A nanobody against a Rieske ferredoxin

A phenylalanine in a surface loop, with a leucine beside it and acidic side chains nearby, marked the site in this study. The target was a ferredoxin containing a [2Fe-2S] Rieske domain, from Geodermatophilaceae, and the binder was a nanobody. Nothing was measured; every structure and outcome described here was computed.

Target sequence: MAFERVCALSDIKETGSLRVELAAGGHVEALAVVRFEGEVYALEDRCSHADVPLTDGDVELFQGAPTIECFLHGSCFDLRTGEPTNLPATEPVPVYPVRVDGEDVYVDTEADGARPAAAAN

Starting nanobody: EVQLLESGGGEVQPGGSLRLSCAASGFTVSDSLTSWYRQAPGKQREWVSVITDSGNTYYAESVKGRFTISRDNAKNTLYLQMSSLRAEDTAVYYCAKSLGKSLRRIGYWGQGTLVTVKP

Co-folded model of the target and the binder:
Amino acid sequence: MAFERVCALSDIKETGSLRVELAAGGHVEALAVVRFEGEVYALEDRCSHADVPLTDGDVELFQGAPTIECFLHGSCFDLRTGEPTNLPATEPVPVYPVRVDGEDVYVDTEADGARPAAAAN
Amino acid sequence: EVQLLESGGGEVQPGGSLRLSCAASGFTVSDSLTSWYRQAPGKQREWVSVITDSGNTYYAESVKGRFTISRDNAKNTLYLQMSSLRAEDTAVYYCAKSLGKSLRRIGYWGQGTLVTVKP
Repeated sequence: MAFERVCALSDIKETGSLRVELAAGGHVEALAVVRFEGEVYALEDRCSHADVPLTDGDVELFQGAPTIECFLHGSCFDLRTGEPTNLPATEPVPVYPVRVDGEDVYVDTEADGARPAAAAN
Repeated sequence: EVQLLESGGGEVQPGGSLRLSCAASGFTVSDSLTSWYRQAPGKQREWVSVITDSGNTYYAESVKGRFTISRDNAKNTLYLQMSSLRAEDTAVYYCAKSLGKSLRRIGYWGQGTLVTVKP
């Protein structure tokens, strides 16, 4: 478990996302840190269908799930599990554990990013 | 009222360059997902390039390294710099504004400007 501070909570707009770039040489280049309905989520900031950041798309409900939409082809990814909710994407995006402590947002970027968070909850 | 007005099309020799402009009104270009598409005779309209509200740029594989999308926020204008032009780039070029941040949902199109690359 290697939680590291990635941003302030106030850096993330409600119903919005923030791209946080990580140090070069790590397995994950950037995080999409997403705030929706008072919860904070962290995903790899890279659509599994195309090599574009998820943080350039909309955060919204899609088919009842909190999602972030890839702007390029319109696949939405469940913020809790990283699973695509619609085509063309077919592969999940890695999600990472988040801890909020006051104004500080921590993410464990060394966790197994492929594990669905909703299945653990 | 949202309006998009393309200009800068014309005839050019292979290997030449052109710069297309899209003057926007009724919305702020830097707050939107704005893009270029093109339609060759007898073909479907195809995506060429996009610039996101954060300023990131993306290109169709067929134009990477030859085309550059940009914007001038003070003029509320979108640009497409085209270089190393080829005959297959001949098309009517359109600028577009998305609804939200999605290329799946284009809300507005310009009238188009014709680019002809002589064989």

Residues are numbered sequentially along each chain, without an antibody numbering scheme. In the starting model, the nanobody's CDR1 met target Phe71, CDR2 lay against target Val52, Pro53, Asp56 and Phe71, and CDR3 reached from target Asp56 and Asp58 across to the stretch from Glu69 to Gly74.

The first mutant, R104M, replaced a CDR3 arginine that rested against target Gly74 and hydrogen-bonded to its backbone. Its predicted affinity came out ahead of the starting design's, and it became the current lead. Met104 lay against target His73 instead, suggesting that a flexible nonpolar chain suited this spot better than a charged one.

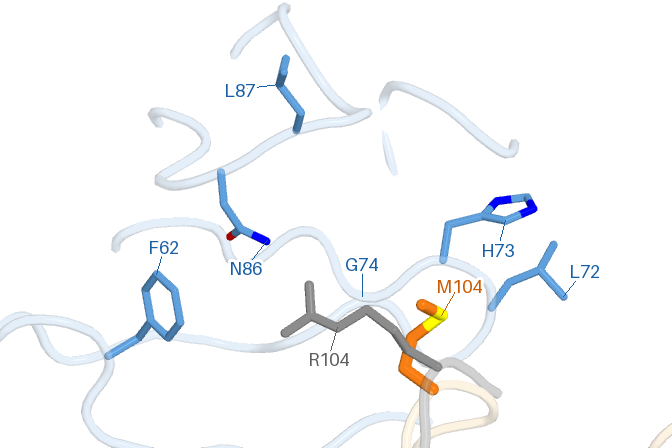
R104M near target His73 and Gly74, with the old side chain gray, the new one orange and target residues blue. The close-ups each come from a single predicted structure, whose polar contacts are dashed; some don't hold up in repeat predictions, and the text doesn't count them.

N56S+R105G altered binder Asn56, which hydrogen-bonded to target Asp56 from CDR2, and binder Arg105, which formed salt bridges with target Asp58 and Glu69 from CDR3. Modelling placed the mutant far below the current lead. No reliable complex emerged. Loss of the salt bridges was a plausible cause, though the two replacements were not separated.

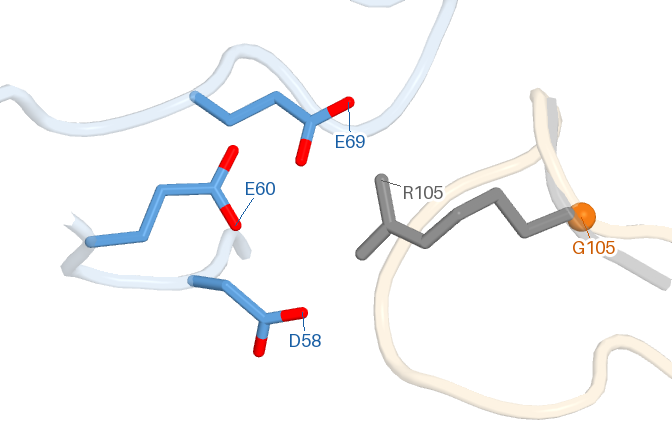
R105G with target Asp58, Glu60 and Glu69.

In T52N+K101L, the original CDR2 threonine hydrogen-bonded to target Asp56, while the CDR3 lysine lay along target Asp56, Gly57 and Asp58, with a backbone hydrogen bond to the last. The change was predicted to hurt binding severely, and the nanobody's placement became uncertain. Leucine may have matched this acidic stretch poorly, but the asparagine could also have been responsible.

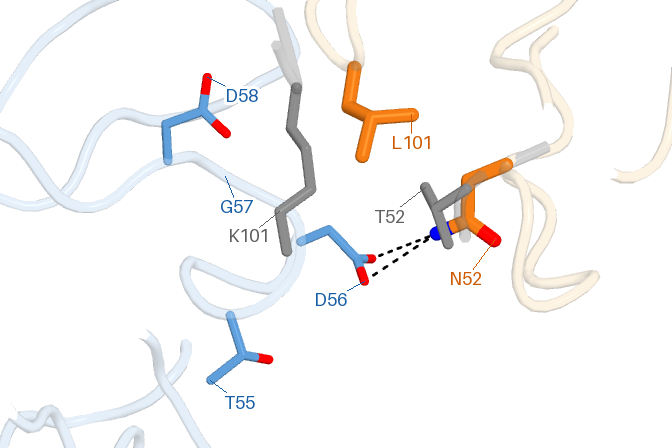
T52N+K101L with target Asp56, Gly57 and Asp58.

L33R+V50Y involved two neighbors of target Phe71: Leu33 of CDR1 pressed against it, and Val50 of CDR2 only grazed it. The computed affinity fell far behind that of the current lead, with no dependable binding geometry. A charge beside the ring, crowding by the tyrosine, or both might explain this.

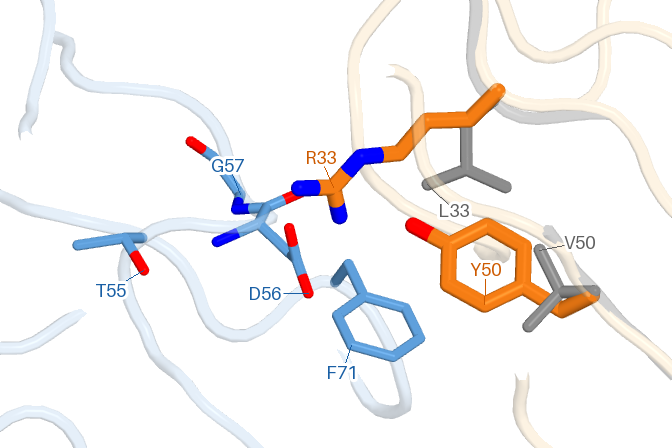
L33R+V50Y laid onto the earlier design's pose, near target Asp56 and Phe71.

N56R+L103I replaced the asparagine bonded to target Asp56 and a CDR3 leucine that touched target Leu72 and shared a main-chain hydrogen bond with target Phe71. The prediction put it below the current lead. Ile103 kept both contacts. Binder Arg56 formed a salt bridge with target Asp56 and met Pro53, but also approached target Arg19, where repulsion may have offset the gain.

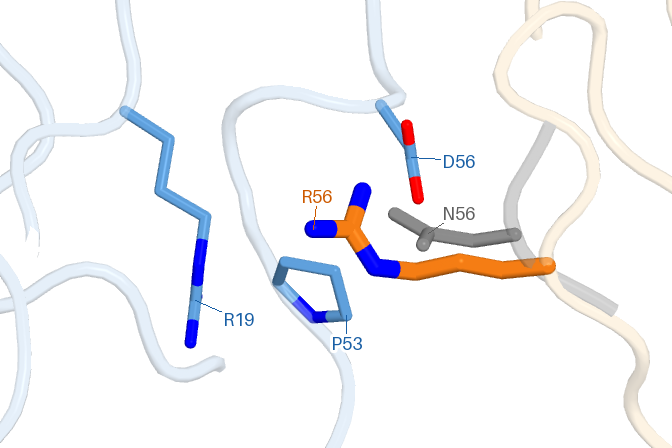
N56R with target Arg19, Pro53 and Asp56.

L103V changed only the leucine next to target Phe71 and Leu72. It was predicted to weaken binding. Val103 retained the leucine's contacts, but neighboring binder Ser102 lost its hydrogen bond to target Glu69. A side chain branched close to the backbone, as in both valine and isoleucine, perhaps shifted this part of CDR3.

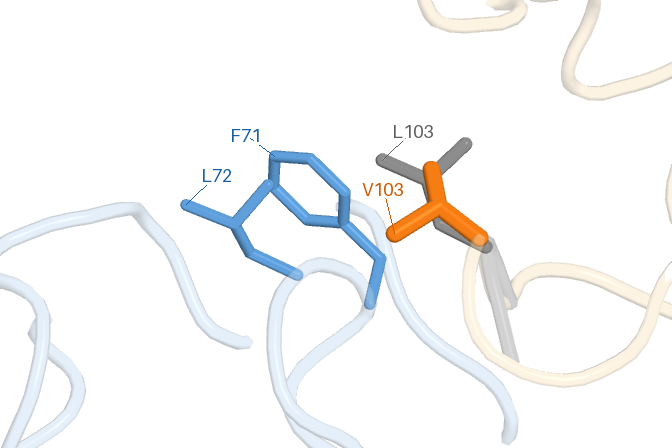
L103V with target Phe71 and Leu72.

Y58H+R105I exchanged a CDR2 tyrosine lying against target Val52 and Phe71, along with the arginine bridging target Asp58 and Glu69. Its expected affinity came out far behind the current lead's, and the nanobody could not be positioned with confidence. The pair made the ring more polar and removed a positive charge; either could have mattered.

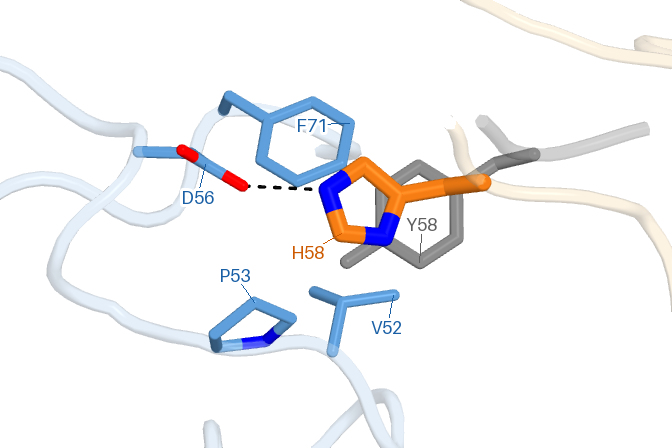
Y58H with target Val52, Pro53 and Phe71.

R105Y replaced that same partner of target Asp58 and Glu69 on its own. The calculation placed it far below the current lead and gave no trustworthy complex. Here the loss could be assigned to binder position 105. Tyrosine can donate a hydrogen bond but cannot balance the charge of two carboxylates, a likely shortcoming of glycine and isoleucine as well.

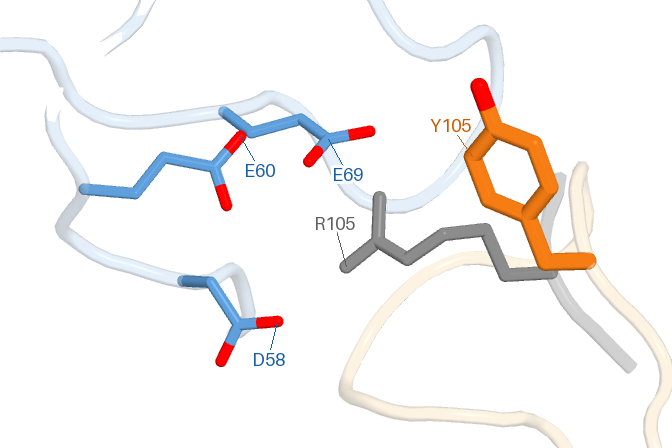
R105Y with target Asp58, Glu60 and Glu69.

G100A added a methyl group to a CDR3 glycine that only brushed target Asp58. The replacement was predicted to hurt binding greatly, leaving no well-defined arrangement. So slight a contact did not explain the result. The loop may have needed backbone angles or a close fit that only glycine allows.

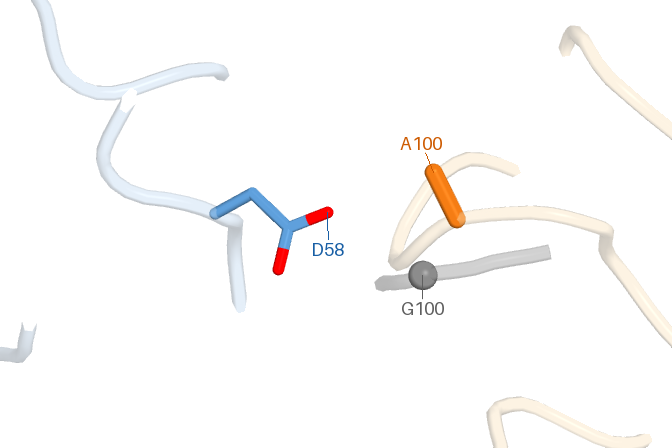
G100A with target Asp58.

S54D+K101R changed a CDR2 serine hydrogen-bonded to target Asp56 and the lysine lying along target Asp56 to Asp58. In predicted affinity it trailed the current lead. Arg101 kept the lysine's contacts and added a hydrogen bond to the backbone of target Thr55. Binder Val50 and Tyr58 gained contact with target Phe71 and Asp56, respectively, and binder Asp53 was no longer close to target Asp56. However, the new Asp54 put its own negative charge beside that aspartate in place of a hydrogen bond, which may have outweighed these gains.

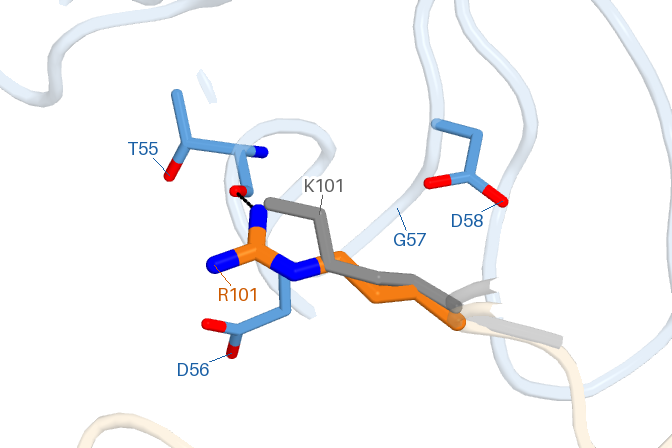
K101R with target Thr55, Asp56, Gly57 and Asp58.

N56P+Y58F replaced the asparagine bonded to target Asp56 and the tyrosine against target Val52 and Phe71. Modelling ranked it below the current lead. Binder Phe58 touched target Val52, Pro53 and Phe71, whereas binder Pro56 made no lasting contact. Proline cannot donate the hydrogen bond that asparagine supplied, and it may also have strained CDR2.

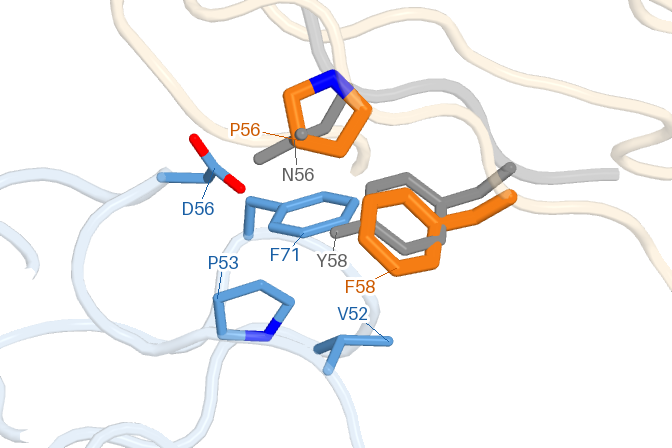
N56P+Y58F with target Val52, Pro53, Asp56 and Phe71.

L33K changed only the CDR1 leucine resting on target Phe71. It was predicted to damage binding badly, and no credible bound position was found. Together with the earlier arginine mutant, this suggested that a positive charge was poorly tolerated beside the ring, despite the acidic residues nearby.

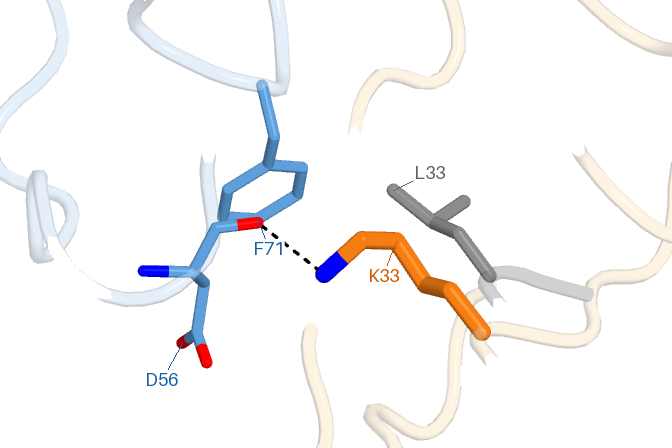
L33K with target Asp56 and Phe71.

Y58F, now alone, removed the hydroxyl from the tyrosine touching target Val52 and Phe71. Its computed affinity came out ahead, and it joined R104M in the current lead. Phe58 kept both contacts and also reached target Pro53, so a plain aromatic ring seemed to suit this nonpolar patch. The result also pointed to the proline as the liability in N56P+Y58F.

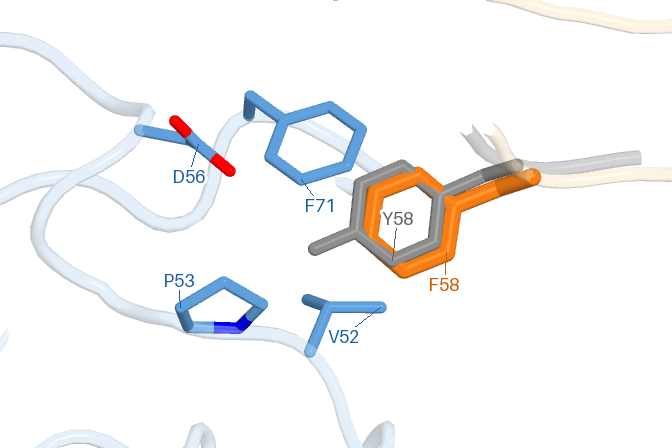
Y58F with target Val52, Pro53 and Phe71.

F58M exchanged that ring, in contact with target Val52, Pro53 and Phe71, for a flexible chain. The prediction placed it below the current lead. Met58 kept target Val52 and reached Leu72 but lost Pro53 and Phe71. Nonpolar character apparently did not make up for the ring's broad, flat face.

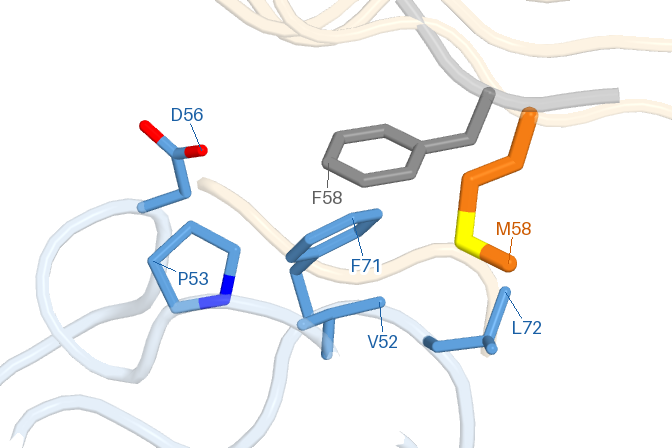
F58M with target Val52, Pro53, Phe71 and Leu72.

D53Y+S54D altered two CDR2 residues facing target Asp56, an aspartate that held a like charge near it and the serine hydrogen-bonded to it. The change was expected to hurt binding severely, and the model offered no convincing complex. Any relief from removing binder Asp53 may have been overwhelmed by the new aspartate, although the bulky tyrosine could not be excluded as a cause.

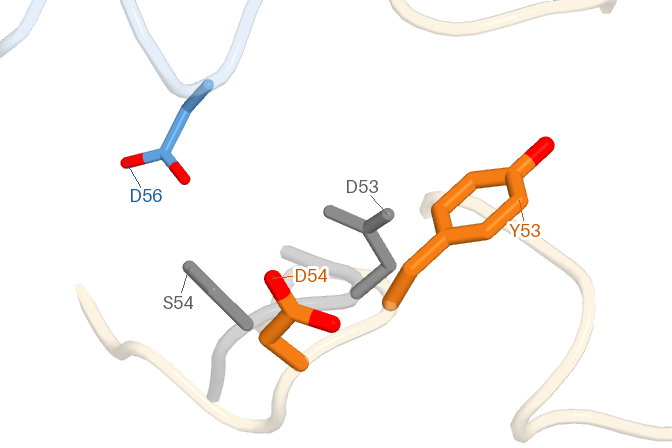
D53Y+S54D with target Asp56.

L33M+T52A replaced the leucine on target Phe71 and the threonine that touched the same residue and hydrogen-bonded to target Asp56. Its predicted affinity exceeded the current lead's, and both replacements were carried forward. Met33 still met target Phe71, Ala52 lay against target Asp56 without a hydrogen bond, and binder Leu103 gained a packing contact with Phe71. The fit around the ring may have improved, but neither replacement could be credited alone.

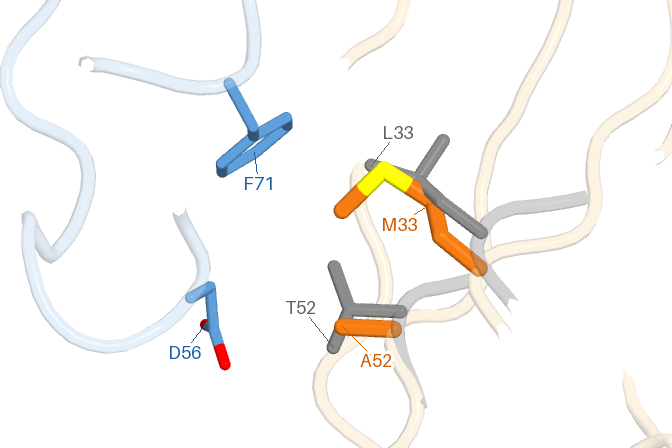
L33M+T52A with target Asp56 and Phe71.

V50I+L103V enlarged the valine at the fringe of target Phe71 and shortened the leucine that now touched both Phe71 and Leu72. Modelling put it far below the current lead, with the binding geometry unresolved. L103V had already been unfavorable alone; the larger loss here might have reflected the leucine's added contact or crowding by Ile50.

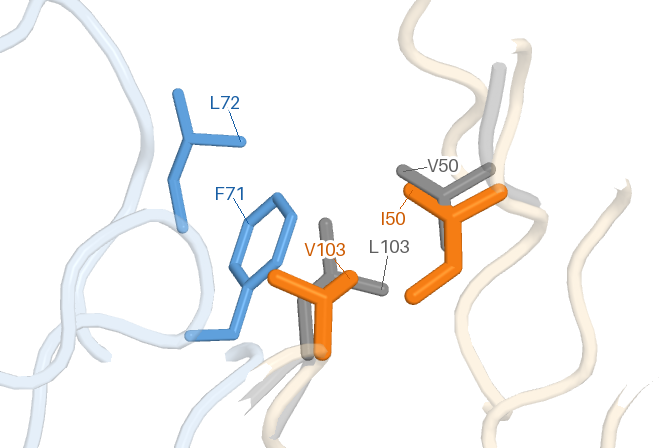
V50I+L103V with target Phe71 and Leu72.

F58K put lysine in place of the ring against target Val52, Pro53 and Phe71. It was predicted to weaken binding greatly. Lys58 hydrogen-bonded to the backbone of target Asp51 and still touched Val52, but lost Pro53 and Phe71. The polar bond was probably a poor exchange for covering the nonpolar patch.

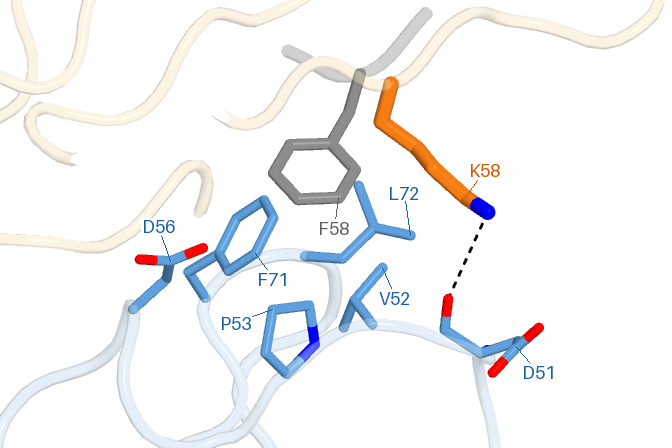
F58K with target Asp51, Val52, Pro53 and Phe71.

The best design overall was L33M+T52A+Y58F+R104M. It was predicted to bind far better than the starting nanobody, although confidence in its modelled interface was only moderate.

Final nanobody: EVQLLESGGGEVQPGGSLRLSCAASGFTVSDSMTSWYRQAPGKQREWVSVIADSGNTFYAESVKGRFTISRDNAKNTLYLQMSSLRAEDTAVYYCAKSLGKSLMRIGYWGQGTLVTVKP

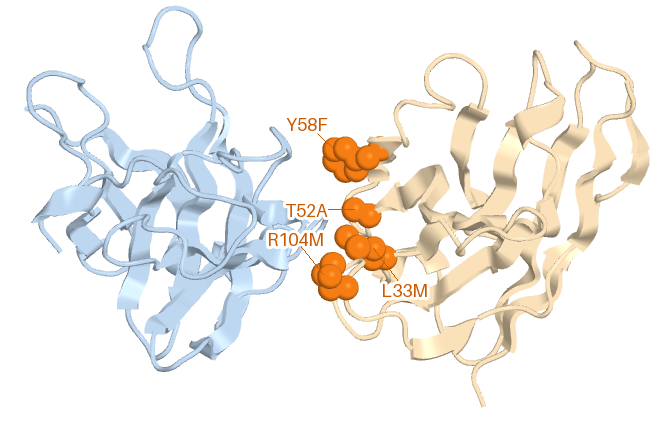
The whole final complex, with the target pale blue, the binder pale orange and the side chains that differ from the start as orange spheres.

The predictions favored uncharged, nonpolar side chains around target Phe71 and its neighbors. On the binder, this meant phenylalanine at 58, leucine rather than valine at 103, methionine at 104 against target His73, and methionine at 33 paired with alanine at 52. Framework Trp47, which was never varied, touched target Leu72.

For the acidic part of the site, they favored keeping binder Arg105 paired with target Asp58 and Glu69, and glycine at binder position 100. The best design also retained binder Ser54 and Asn56 as hydrogen-bond partners of target Asp56, binder Lys101 along target Asp56 to Asp58, and binder Ser102 bonded to target Glu69, though none of these was replaced singly. The predictions argued against lysine at binder position 33 or 58, loss of the ring at 58, proline at 56 and removal of the charge at 105, and, less certainly, against an aspartate at 54.